Researcher: This site on a bacterial SnoaL-like domain-containing protein combines an exposed strand edge, aromatic side chains and a helix bearing acidic groups. How can an 83-residue minibinder satisfy all three?

Target sequence: MAQIIKNVVVNPPINSTNETALKNIDTIIEFFSLYLKDKEKFYSLWVENEPAVITPFVADDVAVCRQVELAGWDAVKTFWDPIFDWKGKFDWTIDEIIPGEDPNVIITKARSDIDADTTETFGNVHLKYNGKYLQVFKFENGKVKSFEEYYDTNFLNKQFSK

Starting binder: QTYRLDAEDAMSPDGRGFKRFIRQAQEMLDAGERGEMLRFYLMVVDNLLKRVLRKAEAAGDERRARELRKAIARAEAVVEASQ

Modeller: The starting binder pairs a strand with that edge and sets two helices against the target. All structures and binding changes here are computational predictions, not observations. Each variant carries substitutions in the running best, initially the starting binder, and is compared with it.

Researcher: Binder Met37 lies against target Tyr151, Leu156 and Asn157, and binder Leu48 against target Asp74 and Ala75. How does Met37 to Tyr with Leu48 to Met affect binding?

Modeller: Predicted binding strength decreases. No reliable pose emerges, and neither substitution can be blamed alone.

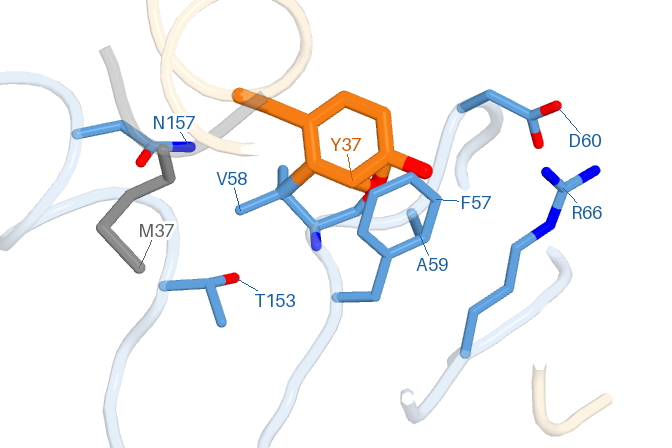
Met37 to Tyr, with the old side chain gray, the new one orange and target residues, including Phe57 and Asn157, blue. Throughout, dashed lines are the polar contacts of just the one model drawn; the text goes by what most predictions agree on, which may be fewer bonds.

Researcher: Leu5, on the binder's strand, touches target Val68 and Leu70, while its backbone pairs with target Glu69 and Ala71. Does Leu5 to Asn favour binding or disfavour it?

Modeller: It disfavours binding in the predictions. The pose is uncertain, but a polar amide probably suits those hydrophobic neighbours poorly.

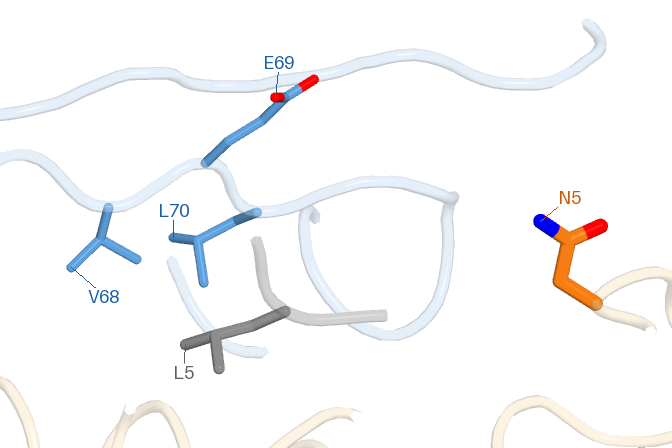
Leu5 to Asn, overlaid on the earlier pose beside target Val68, Glu69 and Leu70.

Researcher: Against those same neighbours, is Leu5 to Phe tolerated?

Modeller: No, predicted affinity drops, and the binder cannot be placed confidently. Since Asn also loses, the position may need leucine's size and shape as well as its hydrophobicity.

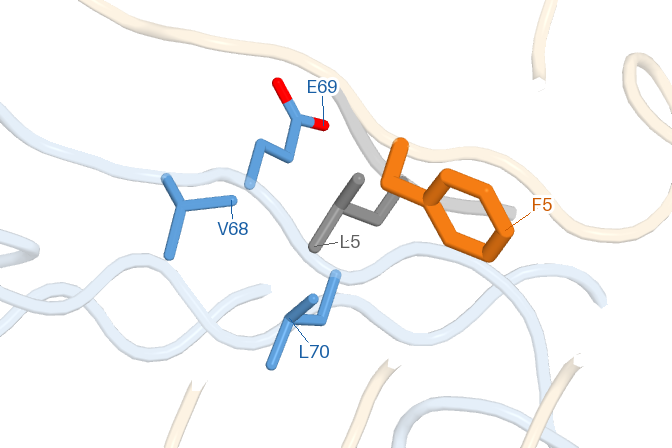
Leu5 to Phe beside target Val68, Glu69 and Leu70.

Researcher: Glu33, in the binder's first helix, sits against the similarly charged target Asp60, and Leu48, in its second, against target Asp74 and Ala75. Is Glu33 to Arg with Leu48 to Tyr likely to harm binding?

Modeller: Yes, it is predicted to be harmful. Tyrosine's bulk might outweigh any relief of repulsion, but there is no dependable pose to check.

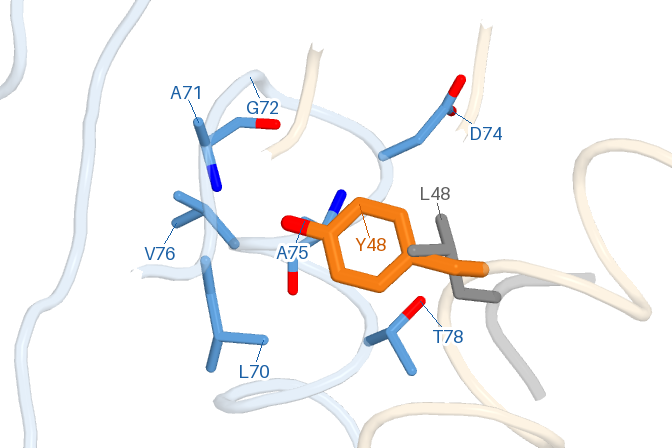
Leu48 to Tyr, overlaid on the earlier pose near target Asp74, Ala75 and Thr78.

Researcher: Arg4, on the binder's strand, forms a salt bridge with target Glu69. What is expected of Arg4 to Ala?

Modeller: Binding is expected to be impaired relative to the running best. The pose is unresolved, but losing the salt bridge is a plausible cause.

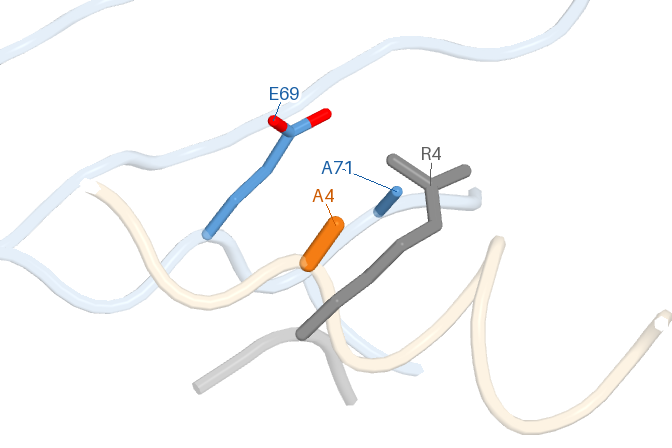
Arg4 to Ala beside target Glu69 and Ala71.

Researcher: Between the binder's helices, Gly35 grazes target Asn157, which also hydrogen-bonds to the backbone of binder Met37. What is the impact of Gly35 to Leu with Met37 to Ser?

Modeller: Computed binding strength decreases, with no trustworthy pose. Lost methionine packing or lost glycine flexibility could each contribute.

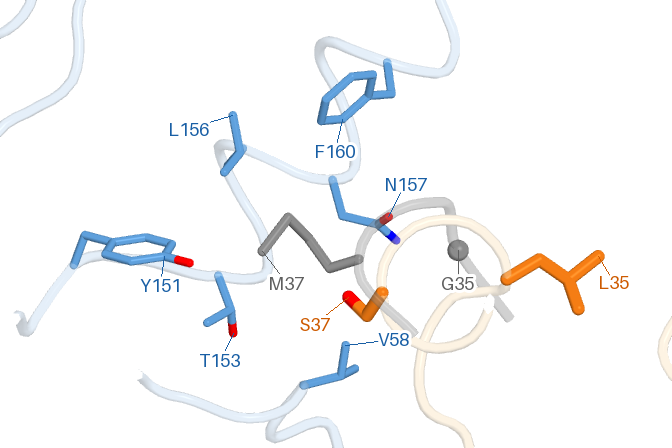
Gly35 to Leu and Met37 to Ser, overlaid on the earlier pose near target Tyr151, Leu156 and Asn157.

Researcher: In the binder's second helix, Tyr41 contacts target Thr55, Phe57 and Phe79, hydrogen-bonding to Thr55 and the target's Pro56 backbone. Binder Val44 touches target Thr78. Does Tyr41 to Phe with Val44 to Ile favour binding?

Modeller: The predictions favour it, and this becomes the running best. Phe41 rests against target Thr55, Phe57 and Val68, while Ile44 reaches target Phe79 as well as Thr78. Better hydrophobic packing may compensate for the lost hydrogen bonds, though the credit belongs to the pair.

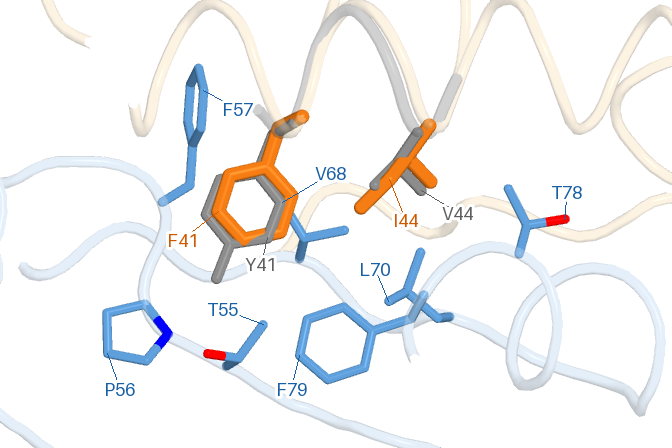
Tyr41 to Phe and Val44 to Ile among target Thr55, Phe57, Val68, Thr78 and Phe79.

Researcher: Binder Leu38, just before that helix, leans on target Phe57. Is Leu38 to Pro tolerated?

Modeller: Yes, and predicted affinity even improves greatly, so it is carried forward. Pro38 keeps that contact and adds target Asn157. The pose shifts: binder Thr2 and Tyr3 gain hydrogen bonds to target Gln67 and Arg66, while binder Leu5 leaves target Val68. Proline may stiffen the loop in a shape that seats the binder better.

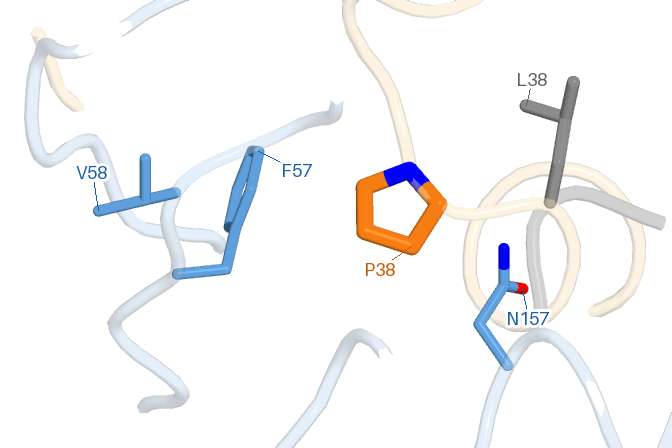
Leu38 to Pro beside target Phe57, Val58 and Asn157.

Researcher: Phe40, in the binder's second helix, meets target Phe79 and Phe122. Is Phe40 to Met likely to be harmful?

Modeller: No, it is predicted to be about neutral, and the running best keeps Phe. Met40 only brushes target Tyr151, Asn157 and Phe160, but binder Arg39 gains contact with target Ser161, perhaps offsetting the lost aromatic packing.

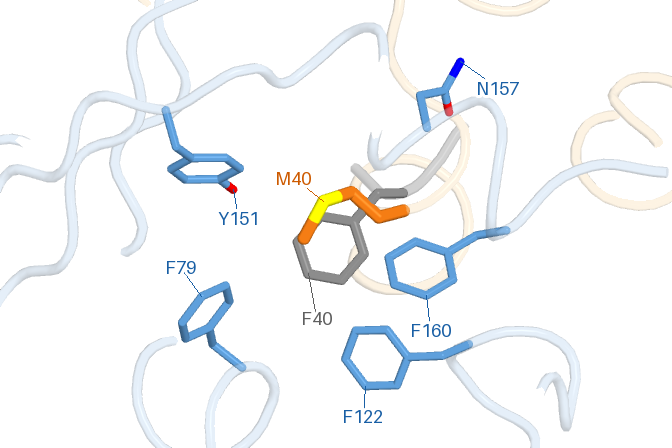
Phe40 to Met with target Phe79, Phe122, Tyr151, Asn157 and Phe160.

Researcher: Binder loop residue Asp6 touches target Ala71, and binder Lys55, in the second helix, forms a salt bridge with target Asp74. What is expected of Asp6 to Glu with Lys55 to Leu?

Modeller: Binding is expected to be greatly impaired. Glu6 still touches target Ala71, but Leu55 makes no lasting contact. The missing salt bridge is the likelier cause, though it is not isolated.

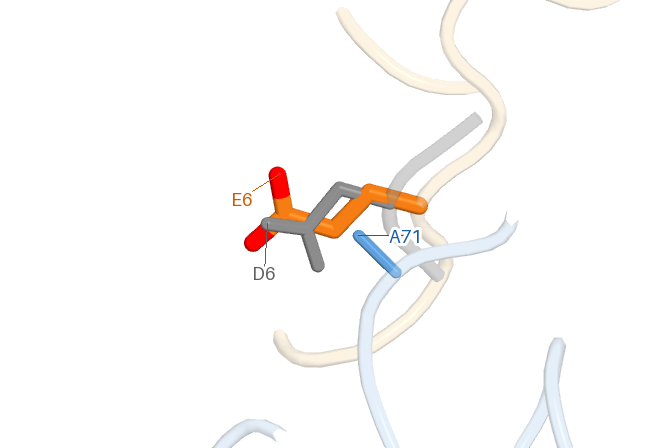
Asp6 to Glu beside target Ala71.

Researcher: On the same helix, binder Arg39 hydrogen-bonds with target Asn157 and Phe160. Binder Arg51 hydrogen-bonds to target Thr78 and forms a salt bridge with target Asp81. How does Arg39 to Asn with Arg51 to Asp affect binding?

Modeller: Predicted binding strength decreases sharply. Asn39 keeps only its backbone bond to target Asn157, and Asp51 brings negative charge near target Asp74. Trading attraction for repulsion probably hurts, as may the lost bond to target Phe160.

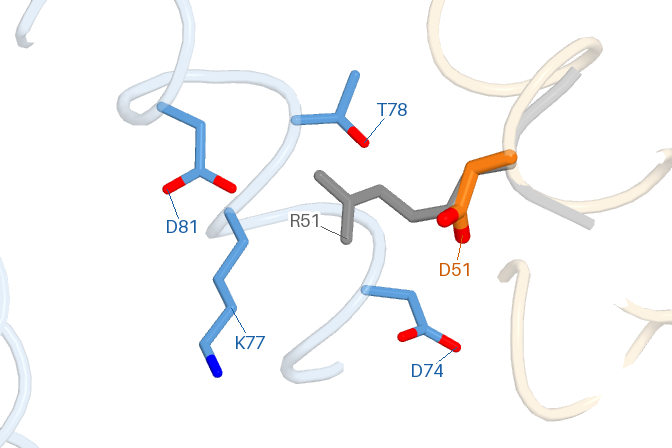
Arg51 to Asp with target Asp74, Lys77, Thr78 and Asp81.

Researcher: Binder Met37 now lies on target Phe57 and Val68, and binder Asn47, in the second helix, skims target Thr78 and Thr121. Does Met37 to Arg with Asn47 to Arg favour binding?

Modeller: It disfavours modelled binding. Arg37 contacts target Phe57, Val58 and Ala59, and Arg47 reaches target Pro82, but binder Pro38 loses target Phe57. A charged residue may disturb the loop's hydrophobic fit despite the new contacts.

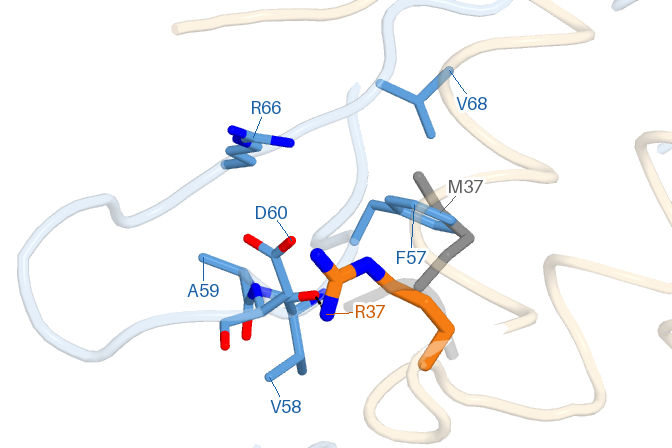
Met37 to Arg near target Phe57, Val58, Ala59 and Val68.

Researcher: Binder Asp6 touches target Ala71, and binder Phe41 now sits on target Thr55 and Val68. Is Asp6 to Thr with Phe41 to His tolerated?

Modeller: No, predicted affinity falls. Thr6 keeps its contact, and His41 hydrogen-bonds to target Thr55 while touching target Phe57 and Val68. Binder Met37 loses target Val68. The new bond may not repay burying a polar ring, although Thr6 could contribute.

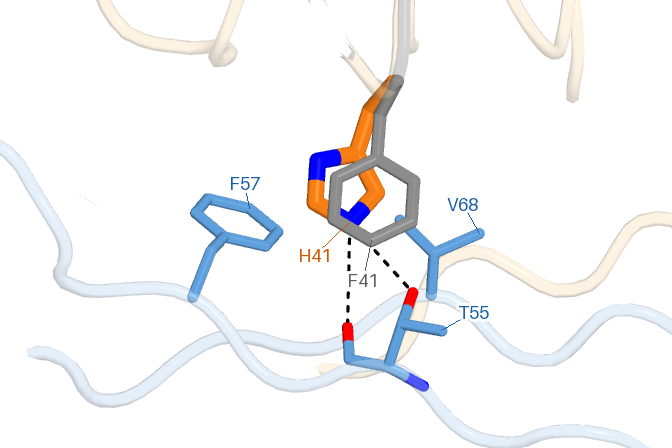
Phe41 to His among target Thr55, Phe57 and Val68.

Researcher: Binder Gly35 now has only a glancing contact with target Asp60. Is Gly35 to Ile likely to harm binding?

Modeller: Yes, the predicted harm is large, and no convincing pose remains. The old contact hardly explains that. The loop may need backbone angles that glycine adopts easily, which would also fit the earlier variant with Leu here.

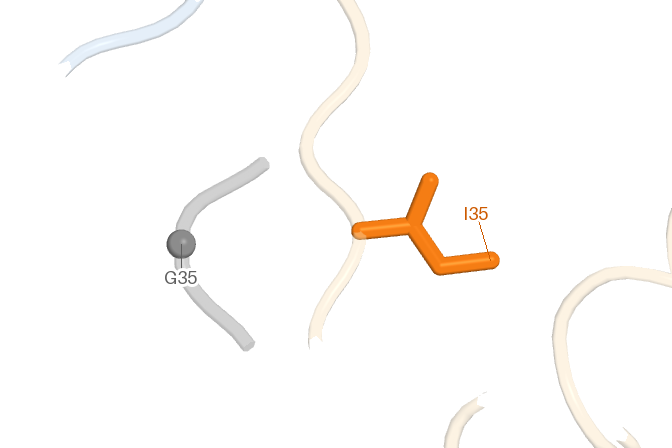
Gly35 to Ile, overlaid on the earlier pose, with no target residue close enough to draw.

Researcher: Binder Tyr3 hydrogen-bonds to target Arg66 and pairs its backbone with target Gln67 and Glu69, while binder Arg4 bridges to that glutamate. What is expected of Tyr3 to Lys with Arg4 to Val?

Modeller: Binding is expected to be far weaker than for the running best. Backbone pairing survives, but Lys3 sits near the positive target Arg66, and Val4 scarcely reaches target Glu69. Repulsion and the lost salt bridge plausibly combine.

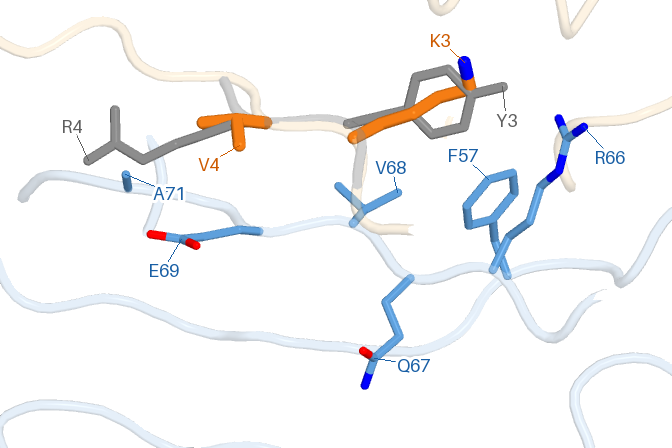
Tyr3 to Lys and Arg4 to Val near target Phe57, Arg66, Gln67 and Glu69.

Researcher: Binder loop residue Asp9 has no persistent target contact, and binder Asn47 skims target Thr78 and Thr121. What is the impact of Asp9 to Gly with Asn47 to Gln?

Modeller: Predicted binding strength increases, making this the running best. Contacts at both positions are unchanged and do not explain it. Binder Glu8 newly meets target Gly72, though near the acidic target Asp74, so the loop may settle differently.

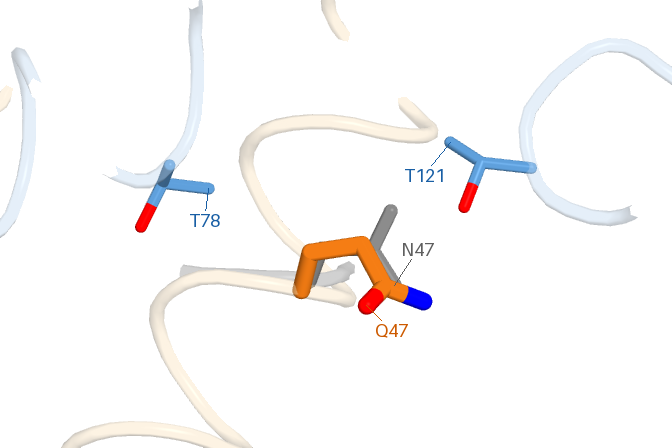
Asn47 to Gln beside target Thr78 and Thr121.

Researcher: Which design is best overall?

Modeller: The one carrying Asp9 to Gly, Leu38 to Pro, Tyr41 to Phe, Val44 to Ile and Asn47 to Gln. It has a confidently modelled interface and is predicted to bind far better than the start.

Final sequence: QTYRLDAEGAMSPDGRGFKRFIRQAQEMLDAGERGEMPRFFLMIVDQLLKRVLRKAEAAGDERRARELRKAIARAEAVVEASQ

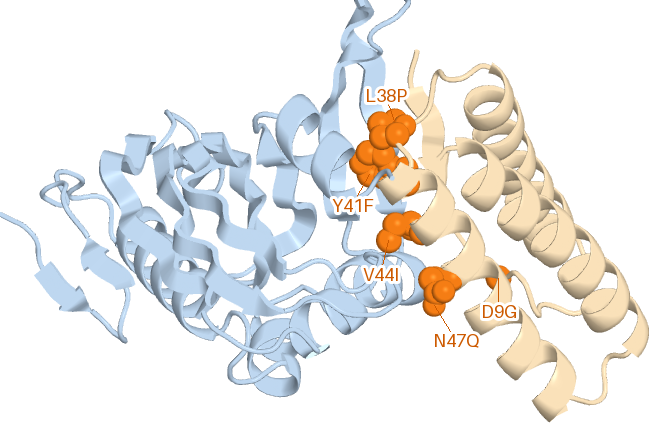
The final complex, with the target pale blue, the binder pale orange and the substituted side chains as orange spheres.

Researcher: What does this target want from a binder?

Modeller: The predictions favour a strand paired with target Gln67, Glu69 and Ala71, with binder Arg4 supplying a salt bridge and Leu5 an aliphatic contact. Against target Phe57, Val68 and Phe79, they favour nonpolar binder residues: Met37, Pro38, and Phe41 together with Ile44. Binder position 40 accepts Phe or Met. Binder Leu48 rests on the target helix, whose Asp81 and Asp74 appear to want positive partners at binder positions 51 and 55.

They disfavour bulk in place of binder Gly35, Asn or Phe at position 5, and removing the salt bridge at position 4. Less certainly, because those substitutions come in pairs, they argue against positive charge at binder positions 3 and 37, a polar ring at 41 and negative charge at 51.